# Nanobody mutations at a helical site on ClpP

A tryptophan, set among acidic and hydrophobic residues in a short helical stretch, marks this site on the protease ClpP from *Bacillus thuringiensis*. All structures and binding effects described here are predicted by computation, not measured in a laboratory.

Target sequence: MTVKIDVKGPIISNDEAWIYDWFEMDATSPGKITKQLDNANSEDLIVSINSPGGYVDEGSEIYTALKNYSGHVEVQIVGLAASAASVIAMAGDKVRNCINQ

Starting nanobody: DVQLVESGGGLVQPGGSLRLSCAASESYIIGRDMAWYRQGPGEQRELVAVIFFGGTTKYADSVKGRFTISRDNAKNMVYLLMSNLRPEDTAVYYCNRVSAEPWGQGTQVTVSS

Predicted structure:
């Protein structure tokens, strides 16, 4: 069984997540990712990325969380993976660029 | 240490306008989501407006259509243009990141006849 995780919108700190949620804007924080990983029960992951990037330290934290995940991680770039998001993409055991299919 | 300096407050009549300014060290404002907050007498500090890093702006319902948040990256400044001011807008106004300390001293806005 495969669990899908989205990395969409800017890469932000955990402290900023509430205001993006308040205004219903896409964003990705380390806490959001680790919560999803905790619920994934070592199942295989598809991580879909469409993000312009953001904070480098938070991007590195997400990279590390994905790299330490016990199941297989496939990263699918389904739009943009720039800046910190490109670092996150490198955590995949397999990375696919799905922009041109 | 971060220094946050709010300015531009004052006494103004109802219906008047003011432009608040916020300055801080380059590393504190540039590349960050920034917000204006206000605290009225005996009240808790409340969010007024946000300017996100990408340029999107959002406002509390109580000020929507009357207030405009903006930034000038060349000057490392964040502004709040307040129009059609009402007595209930009387407060100390603070600028900061979305969820950080420290706070500046703020700038007092008083709307009264």

Numbering is sequential along each chain and follows no antibody scheme. Target residues are labelled ClpP; all others belong to the nanobody. Each candidate is compared with the parent sequence, the best design up to that point.

## Asn33, Ser56 and Ala98

With asparagine in place of Asp33, serine in place of Thr56 and alanine in place of Val98, the candidate is computed to be strongly favorable and becomes the parent sequence. In CDR1, Asp33 lies near the like charge of ClpP Glu16. Neutral Asn33 hydrogen-bonds to that glutamate and retains the bond to ClpP Tyr20, a plausible source of the gain. Ser56 loses steady contact with ClpP Met25, while Ala98 trades ClpP Trp18 and Ile19 for Asp15 and Glu16.

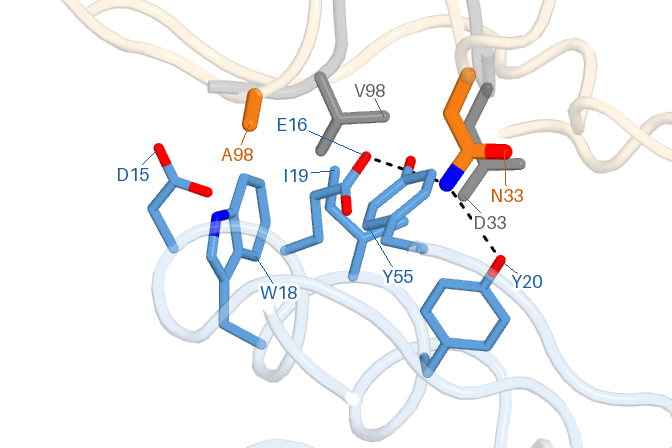
Asn33 and Ala98 near ClpP Glu16, Trp18 and Tyr20, with old side chains gray, new ones orange and target residues blue. Here and below, any dashes link polar atoms that lie close in one sampled model; the text counts only contacts that most of the models share.

## Tyr52 and Leu58

Tyrosine in place of Phe52, with leucine in place of Lys58, is computed to be strongly unfavorable. In the parent sequence, these CDR2 residues cover ClpP Ile19, Tyr20, Phe23 and Met25. The candidate has no reliable binding pose, so the cause is unresolved.

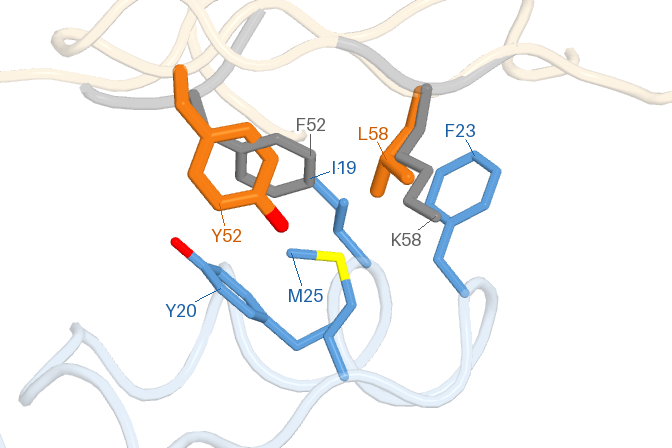
Tyr52 and Leu58, overlaid on the earlier design's pose, near ClpP Tyr20, Phe23 and Met25.

## Val98

Valine in place of Ala98 is computed to be favorable and is carried forward. The restored CDR3 valine reaches ClpP Trp18 and Ile19 while still touching Glu16, suggesting that its branched side chain covers this helix better. The earlier gain therefore probably arose despite the alanine.

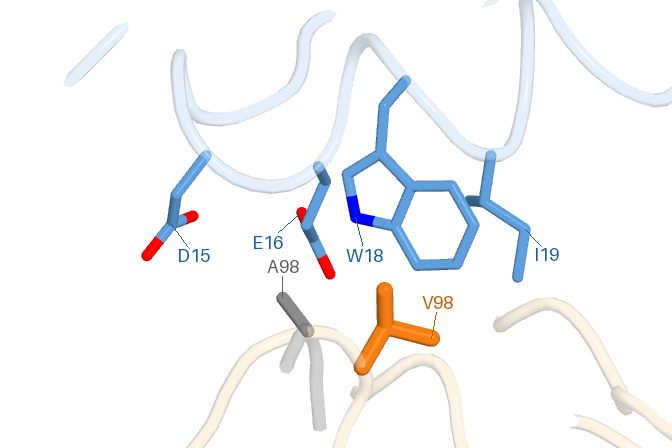
Val98 beside ClpP Glu16, Trp18 and Ile19.

## Arg58

Arginine in place of Lys58 is computed to be neutral, and the parent sequence stands. Both long, positively charged side chains lie against ClpP Phe23 and Met25.

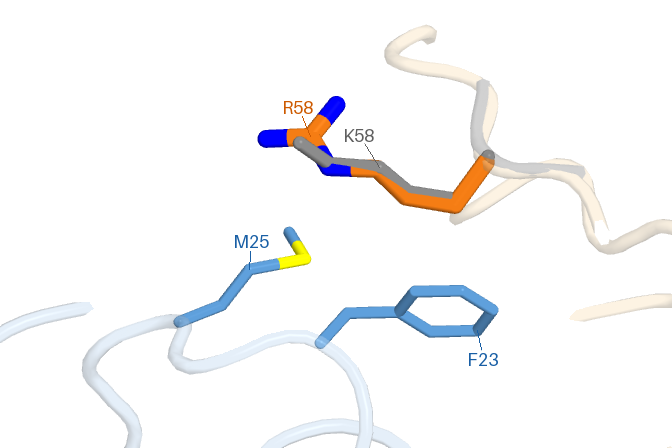
Arg58 beside ClpP Phe23 and Met25.

## Phe31, Lys52 and Ile98

Phenylalanine in place of Gly31, lysine in place of Phe52 and isoleucine in place of Val98 are together computed to be strongly unfavorable. No dependable pose emerges. A charge at the hydrophobic contact made by Phe52 could be costly, but that mutation is not isolated.

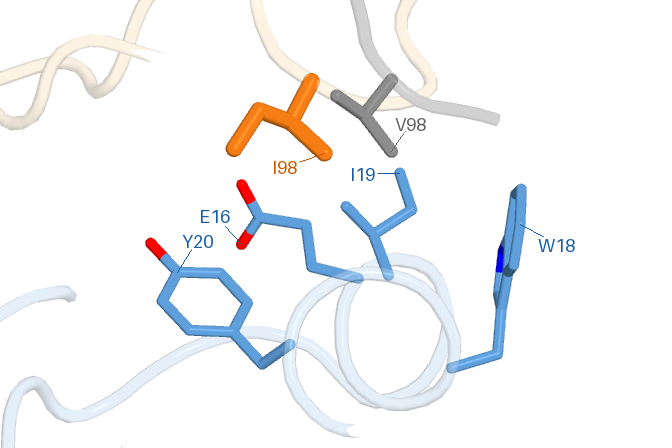
Ile98 with ClpP Glu16, Trp18 and Ile19.

## Thr32, Asp33 and Met53

The candidate with threonine in place of Arg32, aspartate in place of Asn33 and methionine in place of Phe53 is computed to be strongly unfavorable. Asp33 again puts negative charge beside ClpP Glu16, and Thr32 only grazes ClpP Tyr55. Met53 keeps ClpP Pro10 and Tyr55 but misses Ile12 and Gly54, loop residues that the phenyl ring covers.

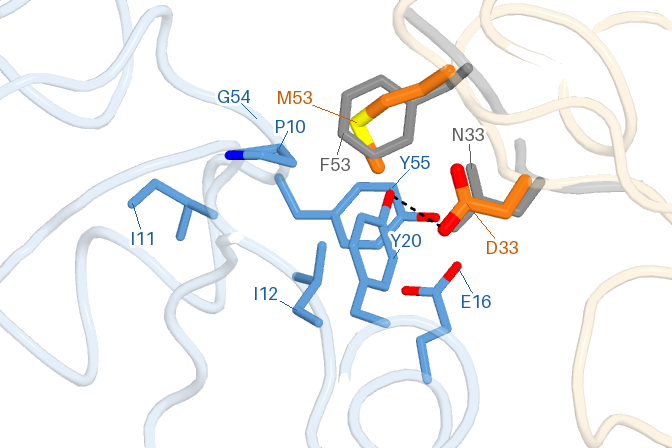
Met53 and Asp33 near ClpP Pro10, Glu16, Tyr20 and Tyr55.

## Phe58

Phenylalanine in place of Lys58 is computed to be strongly unfavorable. The ring still meets ClpP Phe23 and Met25, but Phe53 loses ClpP Ile12 and Gly54, and Val98 loses ClpP Glu16. A rigid ring may shift the nanobody where flexible lysine or arginine does not; the lost charge could also matter.

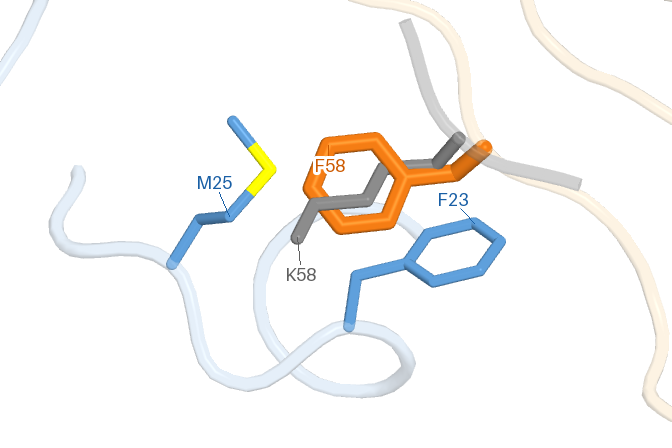
Phe58 beside ClpP Phe23 and Met25.

## Tyr32 and Asn58

Combining tyrosine in place of Arg32 with asparagine in place of Lys58 is computed to be unfavorable. Tyr32 preserves the contact with ClpP Tyr55. The shorter Asn58 reaches ClpP Phe23 but not Met25, which may contribute.

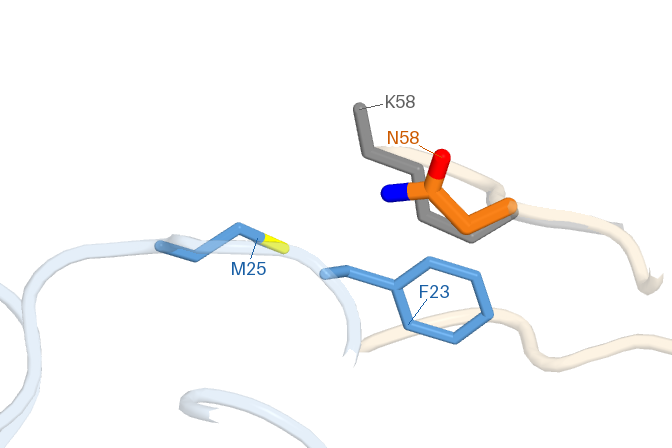
Asn58 with ClpP Phe23 and Met25.

## Ala33 and Trp52

Alanine in place of Asn33, paired with tryptophan in place of Phe52, is computed to be strongly unfavorable. Alanine cannot form the side-chain hydrogen bonds to ClpP Glu16 and Tyr20. The bulkier Trp52 bonds to ClpP Tyr20 but leaves Ile19, and neighboring Arg32 and Phe53 lose loop contacts.

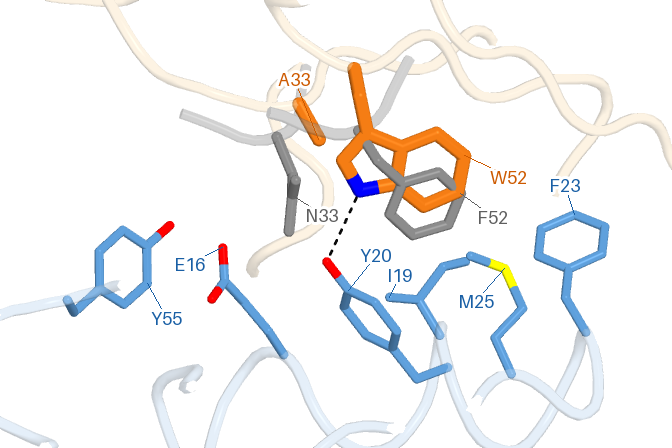
Trp52 and Ala33 near ClpP Glu16, Ile19, Tyr20 and Met25.

## Asn32 and Tyr99

With asparagine in place of Arg32 and tyrosine in place of Ser99, the result is computed to be strongly unfavorable. The small CDR3 serine hydrogen-bonds to ClpP Trp18 and the backbone of ClpP Asp15. Tyrosine rests against ClpP Asp15 and Glu16 without either bond, and Asn32 scarcely reaches ClpP Tyr55.

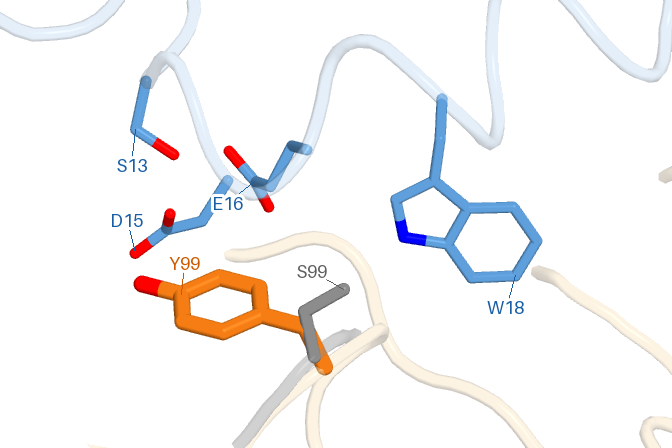
Tyr99 near ClpP Asp15, Glu16 and Trp18.

## Val59, Met98 and Tyr99

Valine in place of Tyr59, methionine in place of Val98 and tyrosine in place of Ser99 are jointly computed to be strongly unfavorable. Position 59 stays at the margin of ClpP Phe23. Met98 gives up ClpP Trp18, which Tyr99 now touches, but both of the serine's hydrogen bonds are again absent.

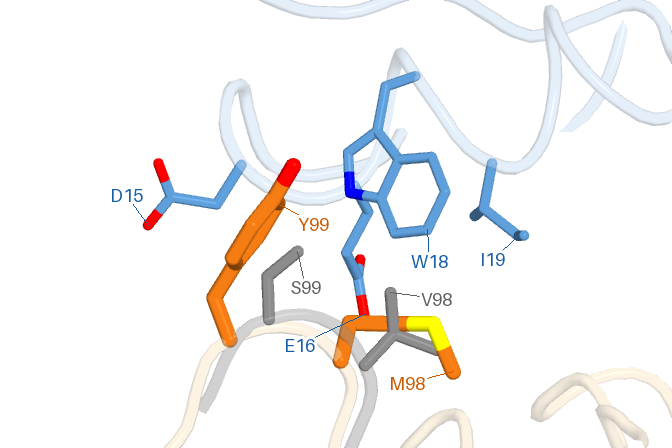
Met98 and Tyr99 near ClpP Asp15, Glu16, Trp18 and Ile19.

## Asp31, Gln33 and Ala98

A candidate carrying aspartate in place of Gly31, glutamine in place of Asn33 and alanine in place of Val98 is computed to be unfavorable. Asp31 remains peripheral. The longer Gln33 loses the hydrogen bonds to ClpP Glu16 and Tyr20, and Ala98 withdraws from ClpP Ile19. New backbone hydrogen bonds, from position 33 to ClpP Tyr55 and from position 98 to ClpP Trp18, apparently do not compensate.

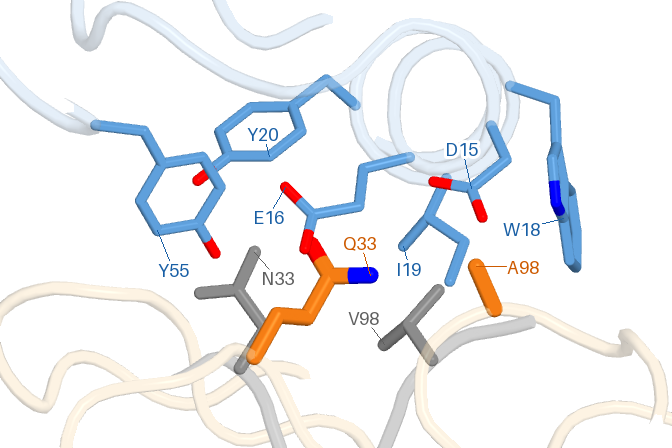
Ala98 and Gln33 near ClpP Glu16, Trp18, Ile19 and Tyr55.

## Tyr52

On its own, tyrosine in place of Phe52 is computed to be strongly unfavorable. The ring keeps ClpP Ile19, Tyr20 and Met25 and adds a hydrogen bond to the backbone of ClpP Ile19, while Arg32 loses ClpP Tyr55. Fitting a hydroxyl into this hydrophobic patch may cost more than the bond returns.

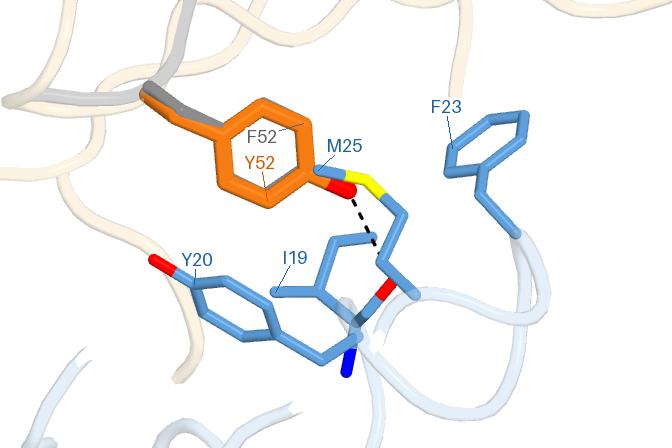
Tyr52 among ClpP Ile19, Tyr20, Phe23 and Met25.

## Val31, Leu52 and Leu53

Valine in place of Gly31, with leucine in place of both Phe52 and Phe53, is computed to be strongly unfavorable. Val31 adds little contact. Leu52 exchanges ClpP Ile19 for Phe23, Leu53 has no lasting hold on the target loops, and framework Leu47 leaves the helix. Hydrophobicity alone seems insufficient to replace the two rings.

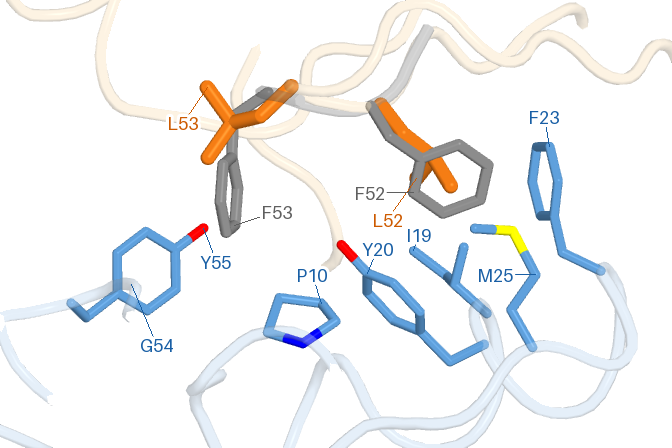
Leu52 and Leu53 with ClpP Pro10, Tyr20, Phe23 and Tyr55.

## Ile50 and Leu57

Isoleucine in place of Val50, together with leucine in place of Thr57, is computed to be favorable, giving a new parent sequence. Both lie in CDR2. Ile50 meets ClpP Ile19 and Phe23, as valine does, and position 57 has no persistent target contact before or after. The extra carbon at position 50 may improve packing, but the contacts do not explain the gain.

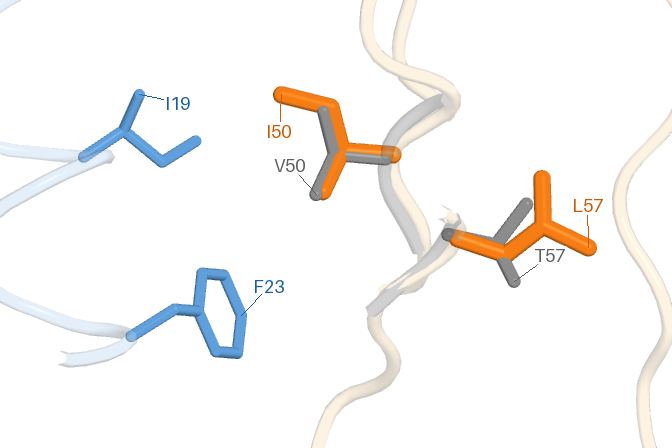
Ile50 and Leu57, shown with ClpP Ile19 and Phe23.

## Asn32 and Gly56

Asparagine in place of Arg32, with glycine in place of Ser56, is computed to be strongly unfavorable. In the parent sequence, Arg32 lies against ClpP Tyr55 and Ser56 only brushes ClpP Met25. The candidate's pose is too uncertain to show what changes.

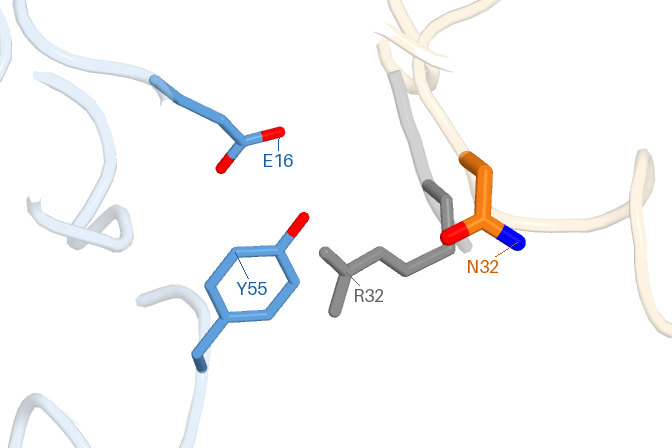
Asn32 with ClpP Glu16 and Tyr55.

## Resulting design and site preferences

The best design carries Asn33, Ile50, Ser56 and Leu57. It has a confidently modelled interface and is computed to be strongly favorable relative to the starting nanobody.

Final sequence: DVQLVESGGGLVQPGGSLRLSCAASESYIIGRNMAWYRQGPGEQRELVAIIFFGGSLKYADSVKGRFTISRDNAKNMVYLLMSNLRPEDTAVYYCNRVSAEPWGQGTQVTVSS

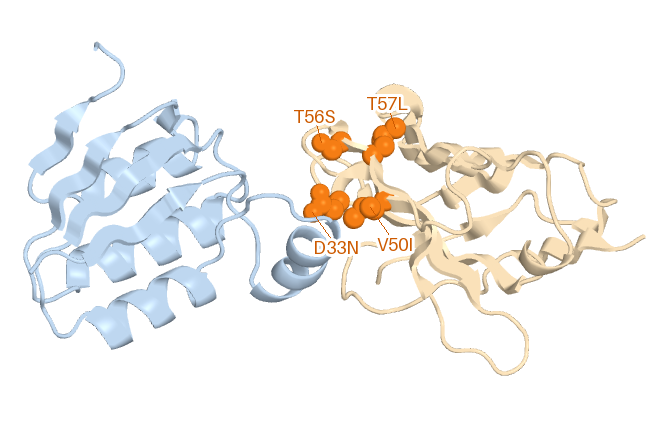
The final complex, with ClpP pale blue, the nanobody pale orange and side chains that differ from the start as orange spheres.

The predictions favor nonpolar cover for ClpP Trp18, Ile19, Tyr20, Phe23 and Met25, supplied by Leu47, Ile50, Phe52 and Val98, with a long, flexible lysine or arginine at position 58. Phe53 and Arg32 extend the interface onto the target loops around ClpP Tyr55. At the acidic end of the helix, the preference is for compact, neutral hydrogen-bonding residues: Asn33 for ClpP Glu16 and Tyr20, and Ser99 for ClpP Asp15 and Trp18.

Single mutations argue against tyrosine at position 52, phenylalanine at 58 and alanine at 98. Less directly, combined mutations argue against negative charge at 33, short side chains at 32, loss of the ring at 53 and a bulky replacement for Ser99.